# Substitutions in a minibinder against an Acidobacteriota nucleotidyltransferase family protein

The target was a nucleotidyltransferase family protein from an Acidobacteriota bacterium.

Target sequence: MSLKSKQTFAVLNQMVADGVIENYAVAGAIGAMFYVEPFSTKDLDVLVTTPEDRIIIESPGWGYLKALGYTKIENEGIVVEGWPVQFLPATTALEREAYATAQVLNVEDVPVRVARPEHLVAIMLQVGRQKDIARITMFLSQDAVEISALEDVISRHGLSEKWSAYKGKTF

Starting binder: NEEEEELQELRNQLTLDLSWARHAVLREIREKVPEEIQDEALEAVEEFFERLMEEMHEAIEELKEEARRQ

All structures and outcomes here were predicted by computation, and none was tested experimentally.

## Trial 1: Thr15 to Gln, Arg22 to Ile, Ala24 to Gly, Glu35 to Asp

These substitutions were predicted to make the binder bind far worse. No reliable complex emerged. Binder Thr15 and Arg22, on the first helix, had both met target Glu76, the arginine through a salt bridge that isoleucine cannot form. Glycine may also have destabilized the helix.

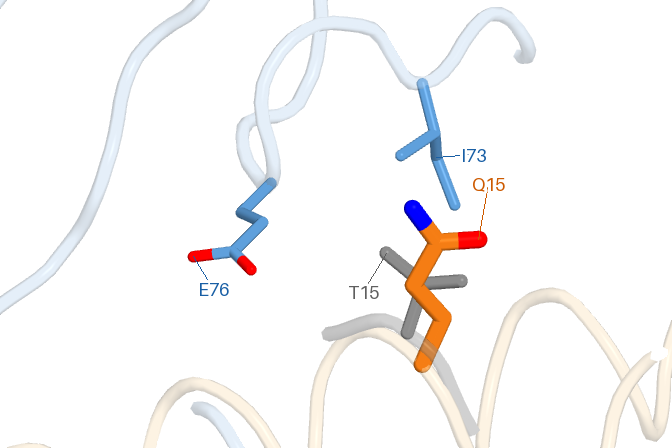
Thr15 to Gln near target Ile73 and Glu76, with the old side chain gray, the new one orange and target residues blue. Only one of the repeated predictions is pictured each time, with dashes for its possible hydrogen bonds; the discussion ignores those that don't recur across predictions.

## Trial 2: Leu16 to Phe, Trp20 to Tyr, Arg27 to Leu, Glu28 to Gly

Swapping these in left a much weaker predicted binder, with no trustworthy placement. Binder Leu16 had nestled against target Trp62, Ile73, Gly77 and Ile78, while Trp20 covered a broad patch including Val48, Pro60, Phe87 and Pro89. Reshaping both hydrophobic anchors may have spoiled the fit.

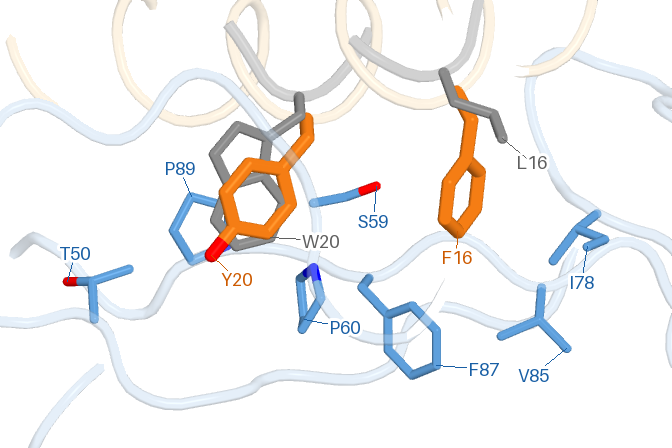
Trp20 to Tyr and Leu16 to Phe near target Pro60, Ile78, Phe87 and Pro89.

## Trial 3: Asn12 to Tyr, Gln13 to Phe, Leu16 to Val, Trp20 to Tyr

The computed call was a large loss of binding. The complex was too uncertain to interpret. Both anchors shrank, while bulky rings replaced binder Asn12 and Gln13 beside target Trp62, so either gaps or crowding could have contributed.

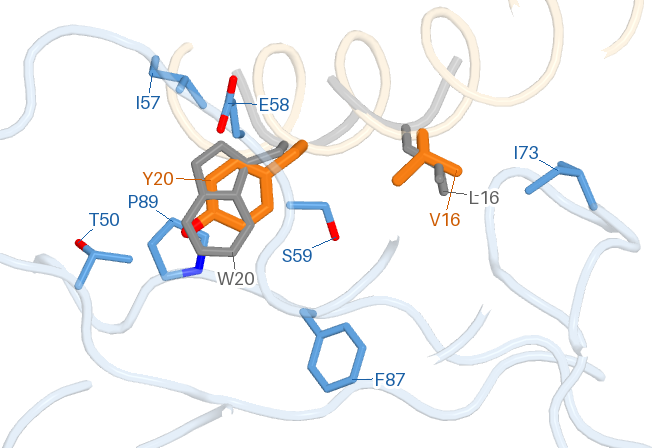
Trp20 to Tyr and Leu16 to Val near target Ile73, Phe87 and Pro89.

## Trial 4: Leu16 to Asp

With this substitution, the complex was expected to form far less readily. The binder lost its well-defined placement. Aspartate probably could not replace leucine against target Trp62, Ile73 and Ile78, since burying a charge among nonpolar groups is costly.

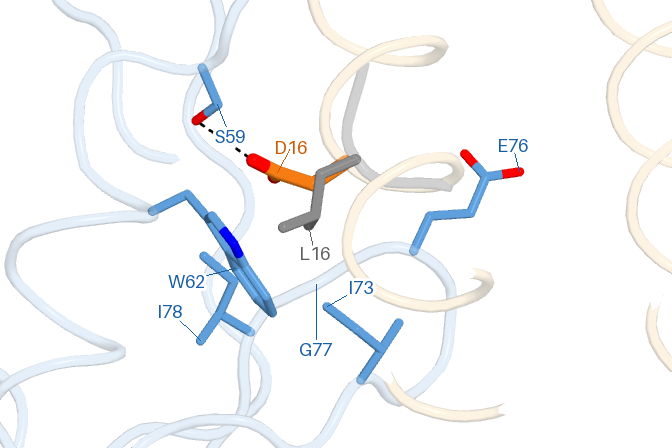
Leu16 to Asp near target Trp62, Ile73 and Ile78.

## Trial 5: Asn12 to Ala, Ser19 to Arg, Glu31 to Arg, Gln38 to Pro

Introducing these gave much looser predicted binding. No dependable structure was available to explain why. Binder Asn12 had rested on target Trp62 and Ile73, and Ser19 had hydrogen-bonded to target Glu76. Proline may also have disturbed the binder's second helix.

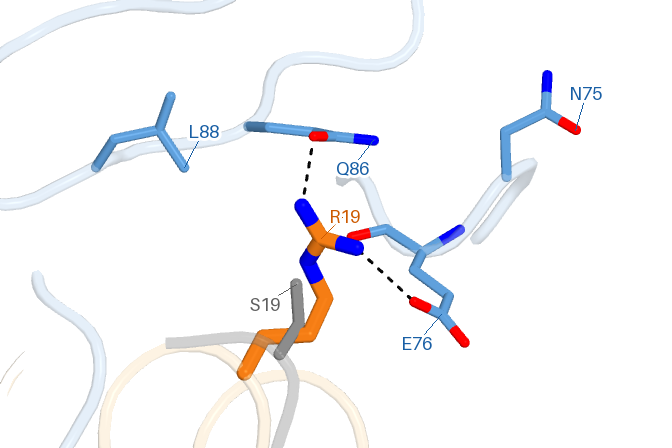
Ser19 to Arg near target Glu76, Gln86 and Leu88.

## Trial 6: Thr15 to Asn, His23 to Met, Arg30 to Phe, Gln38 to Asp

With these installed, the binder was modelled as far inferior. Its position became uncertain. Binder His23 had lain against target Leu88 and Pro89, Thr15 against Glu76, and Arg30 against Val127, but no single substitution could be blamed.

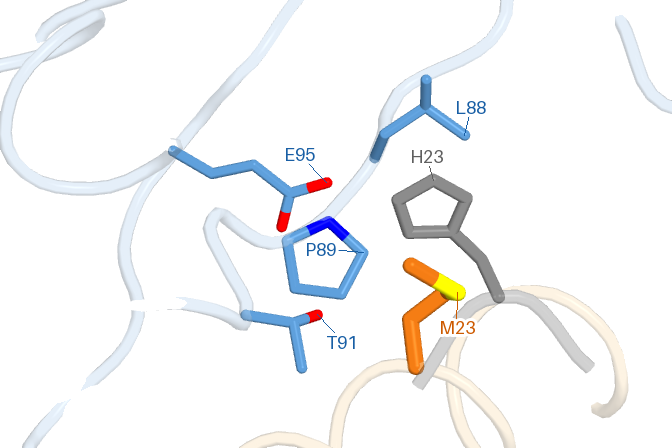
His23 to Met near target Leu88, Pro89 and Glu95.

## Trial 7: Glu9 to Ile, Asn12 to Ile, Arg22 to Asn, Glu31 to Asp

This set was predicted to make binding far worse. The arrangement of the complex was unresolved. A plausible cause was removing the charges behind two salt bridges, from binder Glu9 to target Lys66 and from binder Arg22 to target Glu76. The starting design remained the running best.

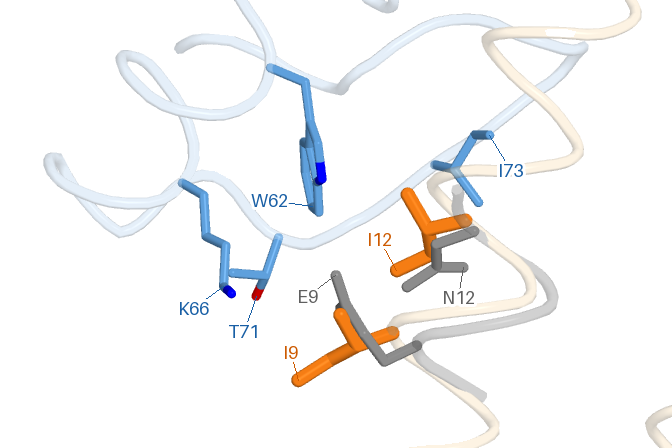
Asn12 to Ile and Glu9 to Ile near target Trp62, Lys66 and Ile73.

## Trial 8: Ser19 to Lys

Swapping in lysine produced a stronger predicted binder, which became the running best. Serine had contacted only target Glu76. Lysine gave up that hydrogen bond but stretched across Glu76, Gln86 and Leu88, so its longer reach probably helped. Binder His23 also gained a hydrogen bond to target Glu95, and binder Gln13 settled against target Glu58 and Trp62.

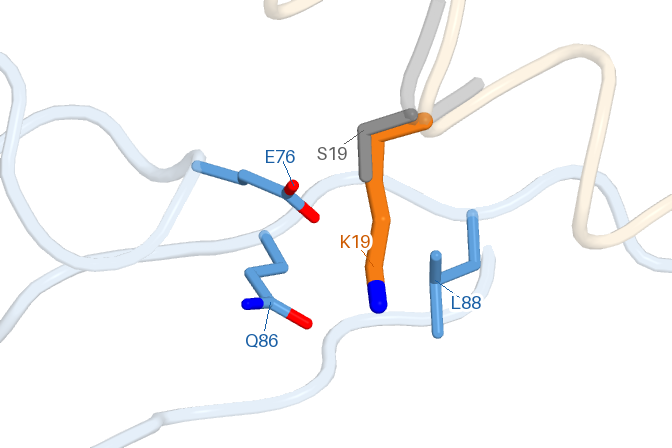
Ser19 to Lys near target Glu76, Gln86 and Leu88.

## Trial 9: Gln13 to Val, Trp20 to Tyr, Ala24 to Ser, Glu31 to Arg

The predicted verdict was a loss of binding. Tyr20 still occupied much of the tryptophan's patch. However, binder Val13 lost target Glu58 and only grazed Trp62, Ser24 eased away from target Thr91, and Arg31 no longer held target Thr92. These thinner peripheral contacts may have mattered as much as the changed ring.

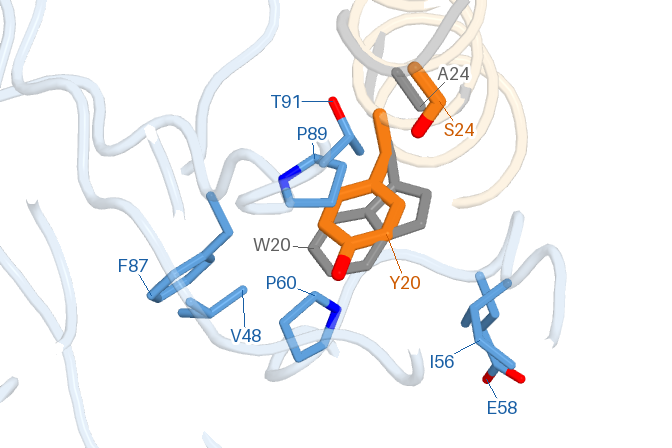
Trp20 to Tyr and Ala24 to Ser near target Val48, Phe87, Pro89 and Thr91.

## Trial 10: Leu16 to His

The modelled complex formed far less readily with histidine here. No credible binding arrangement remained. A flat, polar ring apparently suited the hydrophobic site at target Trp62, Ile73 and Ile78 poorly, even without aspartate's negative charge.

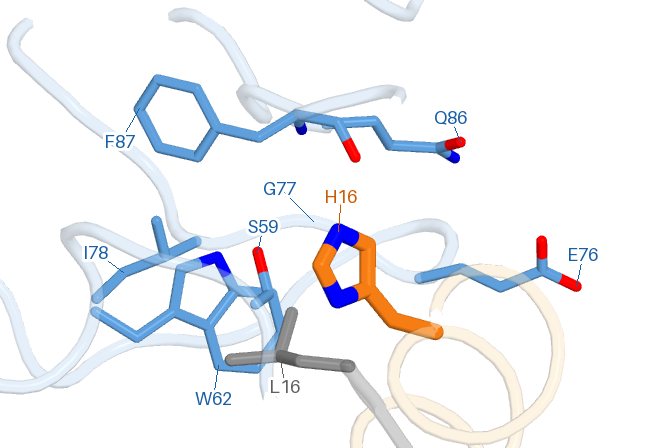
Leu16 to His near target Trp62, Gly77 and Ile78.

## Trial 11: Glu9 to Asp, Asn12 to Leu, Thr15 to Lys, Ala24 to Phe

Introducing these led to much looser computed binding. Binder Asp9 kept the salt bridge to target Lys66, Leu12 kept its predecessor's partners, and Phe24 added contacts with target Thr50, Ile55 and Pro89. Yet binder Lys15 lost target Glu76, Leu16 lost Gly77, and Lys19 lost Leu88. The large ring may have nudged the helix out of position.

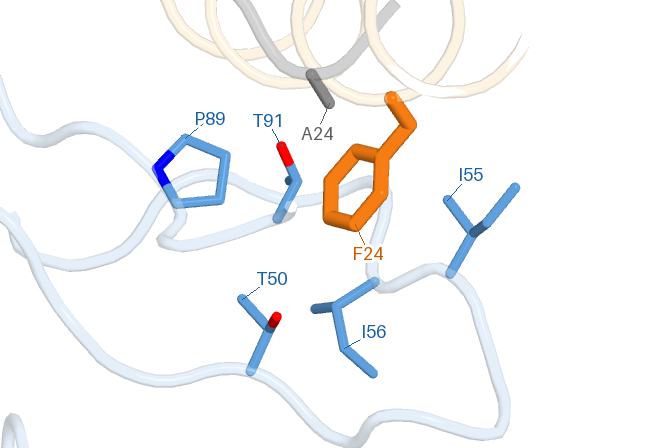
Ala24 to Phe near target Thr50, Ile55, Pro89 and Thr91.

## Trial 12: Gln13 to Arg

With arginine installed, the binder was predicted to be far inferior. It could not be placed reliably. Glutamine had fitted against target Glu58 and Trp62, and the longer arginine may have been hard to accommodate, despite the opposite charge on Glu58.

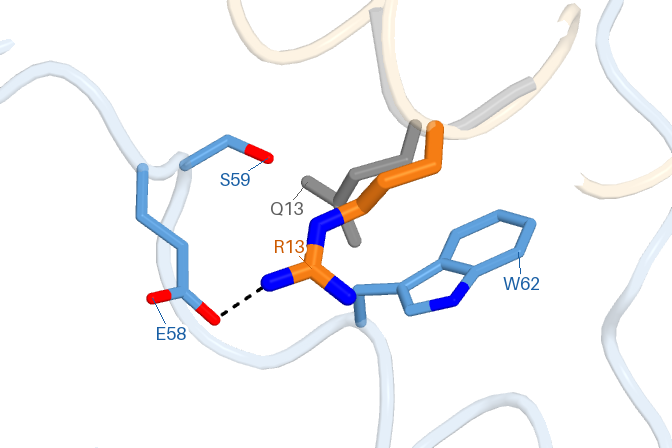
Gln13 to Arg near target Glu58, Ser59 and Trp62.

## Trial 13: Arg27 to Asn

This substitution was predicted to make the binder bind far better, and it joined Lys19 in the running best. Arginine had formed a salt bridge with target Glu95. Asparagine instead hydrogen-bonded to both Thr91 and Glu95 and touched Thr92, while binder Trp20 gained contact with target Ile56. A short polar side chain seemed to fit this spot better than a long charged one.

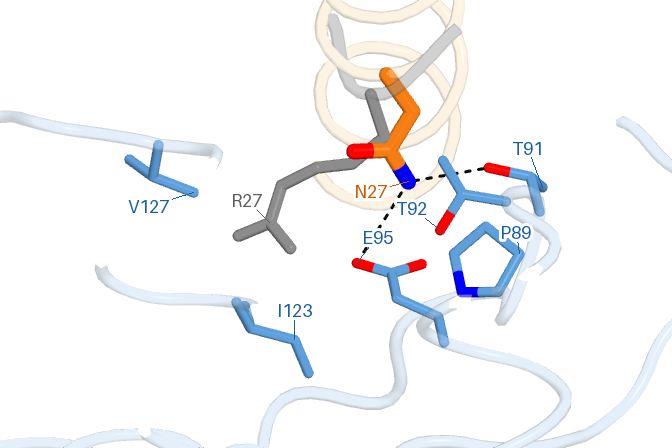
Arg27 to Asn near target Thr91, Thr92 and Glu95.

## Trial 14: Glu9 to Asp, Arg30 to Tyr, Glu35 to Val, Met53 to Lys

Swapping these in gave a stronger predicted binder, and all four were carried into the running best. Binder Lys53, on the second helix, added a salt bridge to target Glu76, which methionine had merely touched. Val35, in the binder's loop, removed a negative charge near target Glu161 and met Lys162, although binder Glu36 now lay near Glu161. Binder Asp9 kept its bonds to target Trp62 and Lys66, and Tyr30 still rested on target Gln126 and Val127. Better charge matching was a plausible explanation, but no substitution was tested alone.

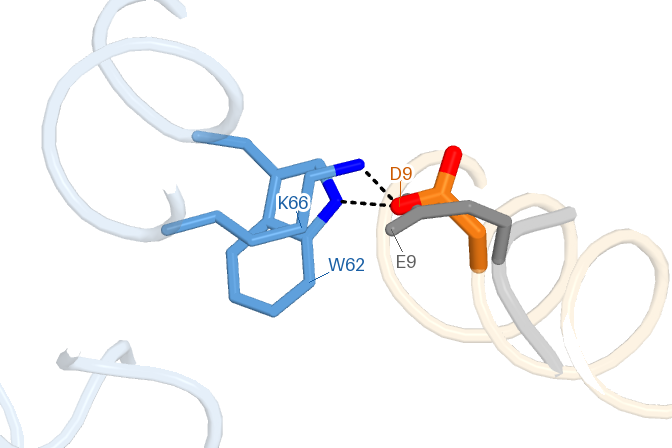
Glu9 to Asp near target Trp62 and Lys66.

## Trial 15: Gln13 to Ile, Leu16 to Lys, His23 to Gln, Asn27 to Gly

The computed call was a large loss of binding. Binder Lys16 brought a charge into the hydrophobic site, and Ile13 lost glutamine's hydrogen bond to the target's Ser59 backbone. Binder Gln23 and Gly27 gave up the hydrogen bonds to target Glu95 and Thr91, and Asp9 lost target Trp62 and Lys66. New hydrogen bonds to target Ser59 apparently did not compensate.

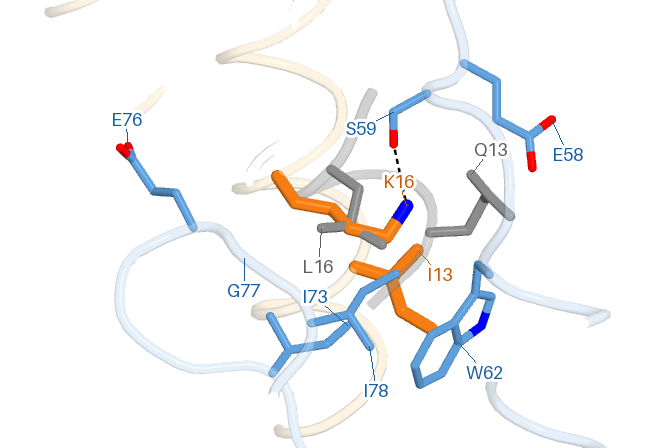
Leu16 to Lys and Gln13 to Ile near target Ser59, Trp62, Ile73 and Ile78.

## The final design

The best design came from trial 14 and was predicted to bind far better than the start, with a confidently modelled interface. It carried Glu9 to Asp, Ser19 to Lys, Arg27 to Asn, Arg30 to Tyr, Glu35 to Val and Met53 to Lys.

Final sequence: NEEEEELQDLRNQLTLDLKWARHAVLNEIYEKVPVEIQDEALEAVEEFFERLKEEMHEAIEELKEEARRQ

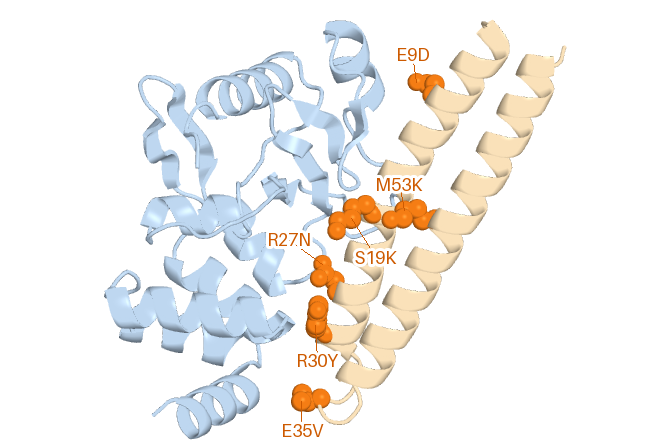
The final complex, with the target pale blue, the binder pale orange and side chains that differ from the start as orange spheres.

## What this target wants from a binder

The predictions favored two hydrophobic anchors on the binder's first helix: Leu16 against target Trp62, Ile73 and Ile78, and Trp20 across the patch around target Pro60, Phe87 and Pro89. Tyrosine at binder position 20 appeared only in losing combinations.

Around these anchors, the clearest predicted gains came from binder Lys19, reaching across target Glu76, Gln86 and Leu88, and the compact Asn27, bonding to target Thr91 and Glu95. Binder Gln13 and His23 supplied further hydrogen bonds. With less certainty, the predictions favored an acid at binder position 9 facing target Lys66, lysine at 53 facing target Glu76, tyrosine at 30 beside target Val127, and a neutral residue at 35 near target Glu161.

They argued most directly against polar or charged residues at binder position 16 and arginine at 13. Glycine or proline within the helices, and a bulky ring at 24, also looked risky, though these were tried only alongside other substitutions.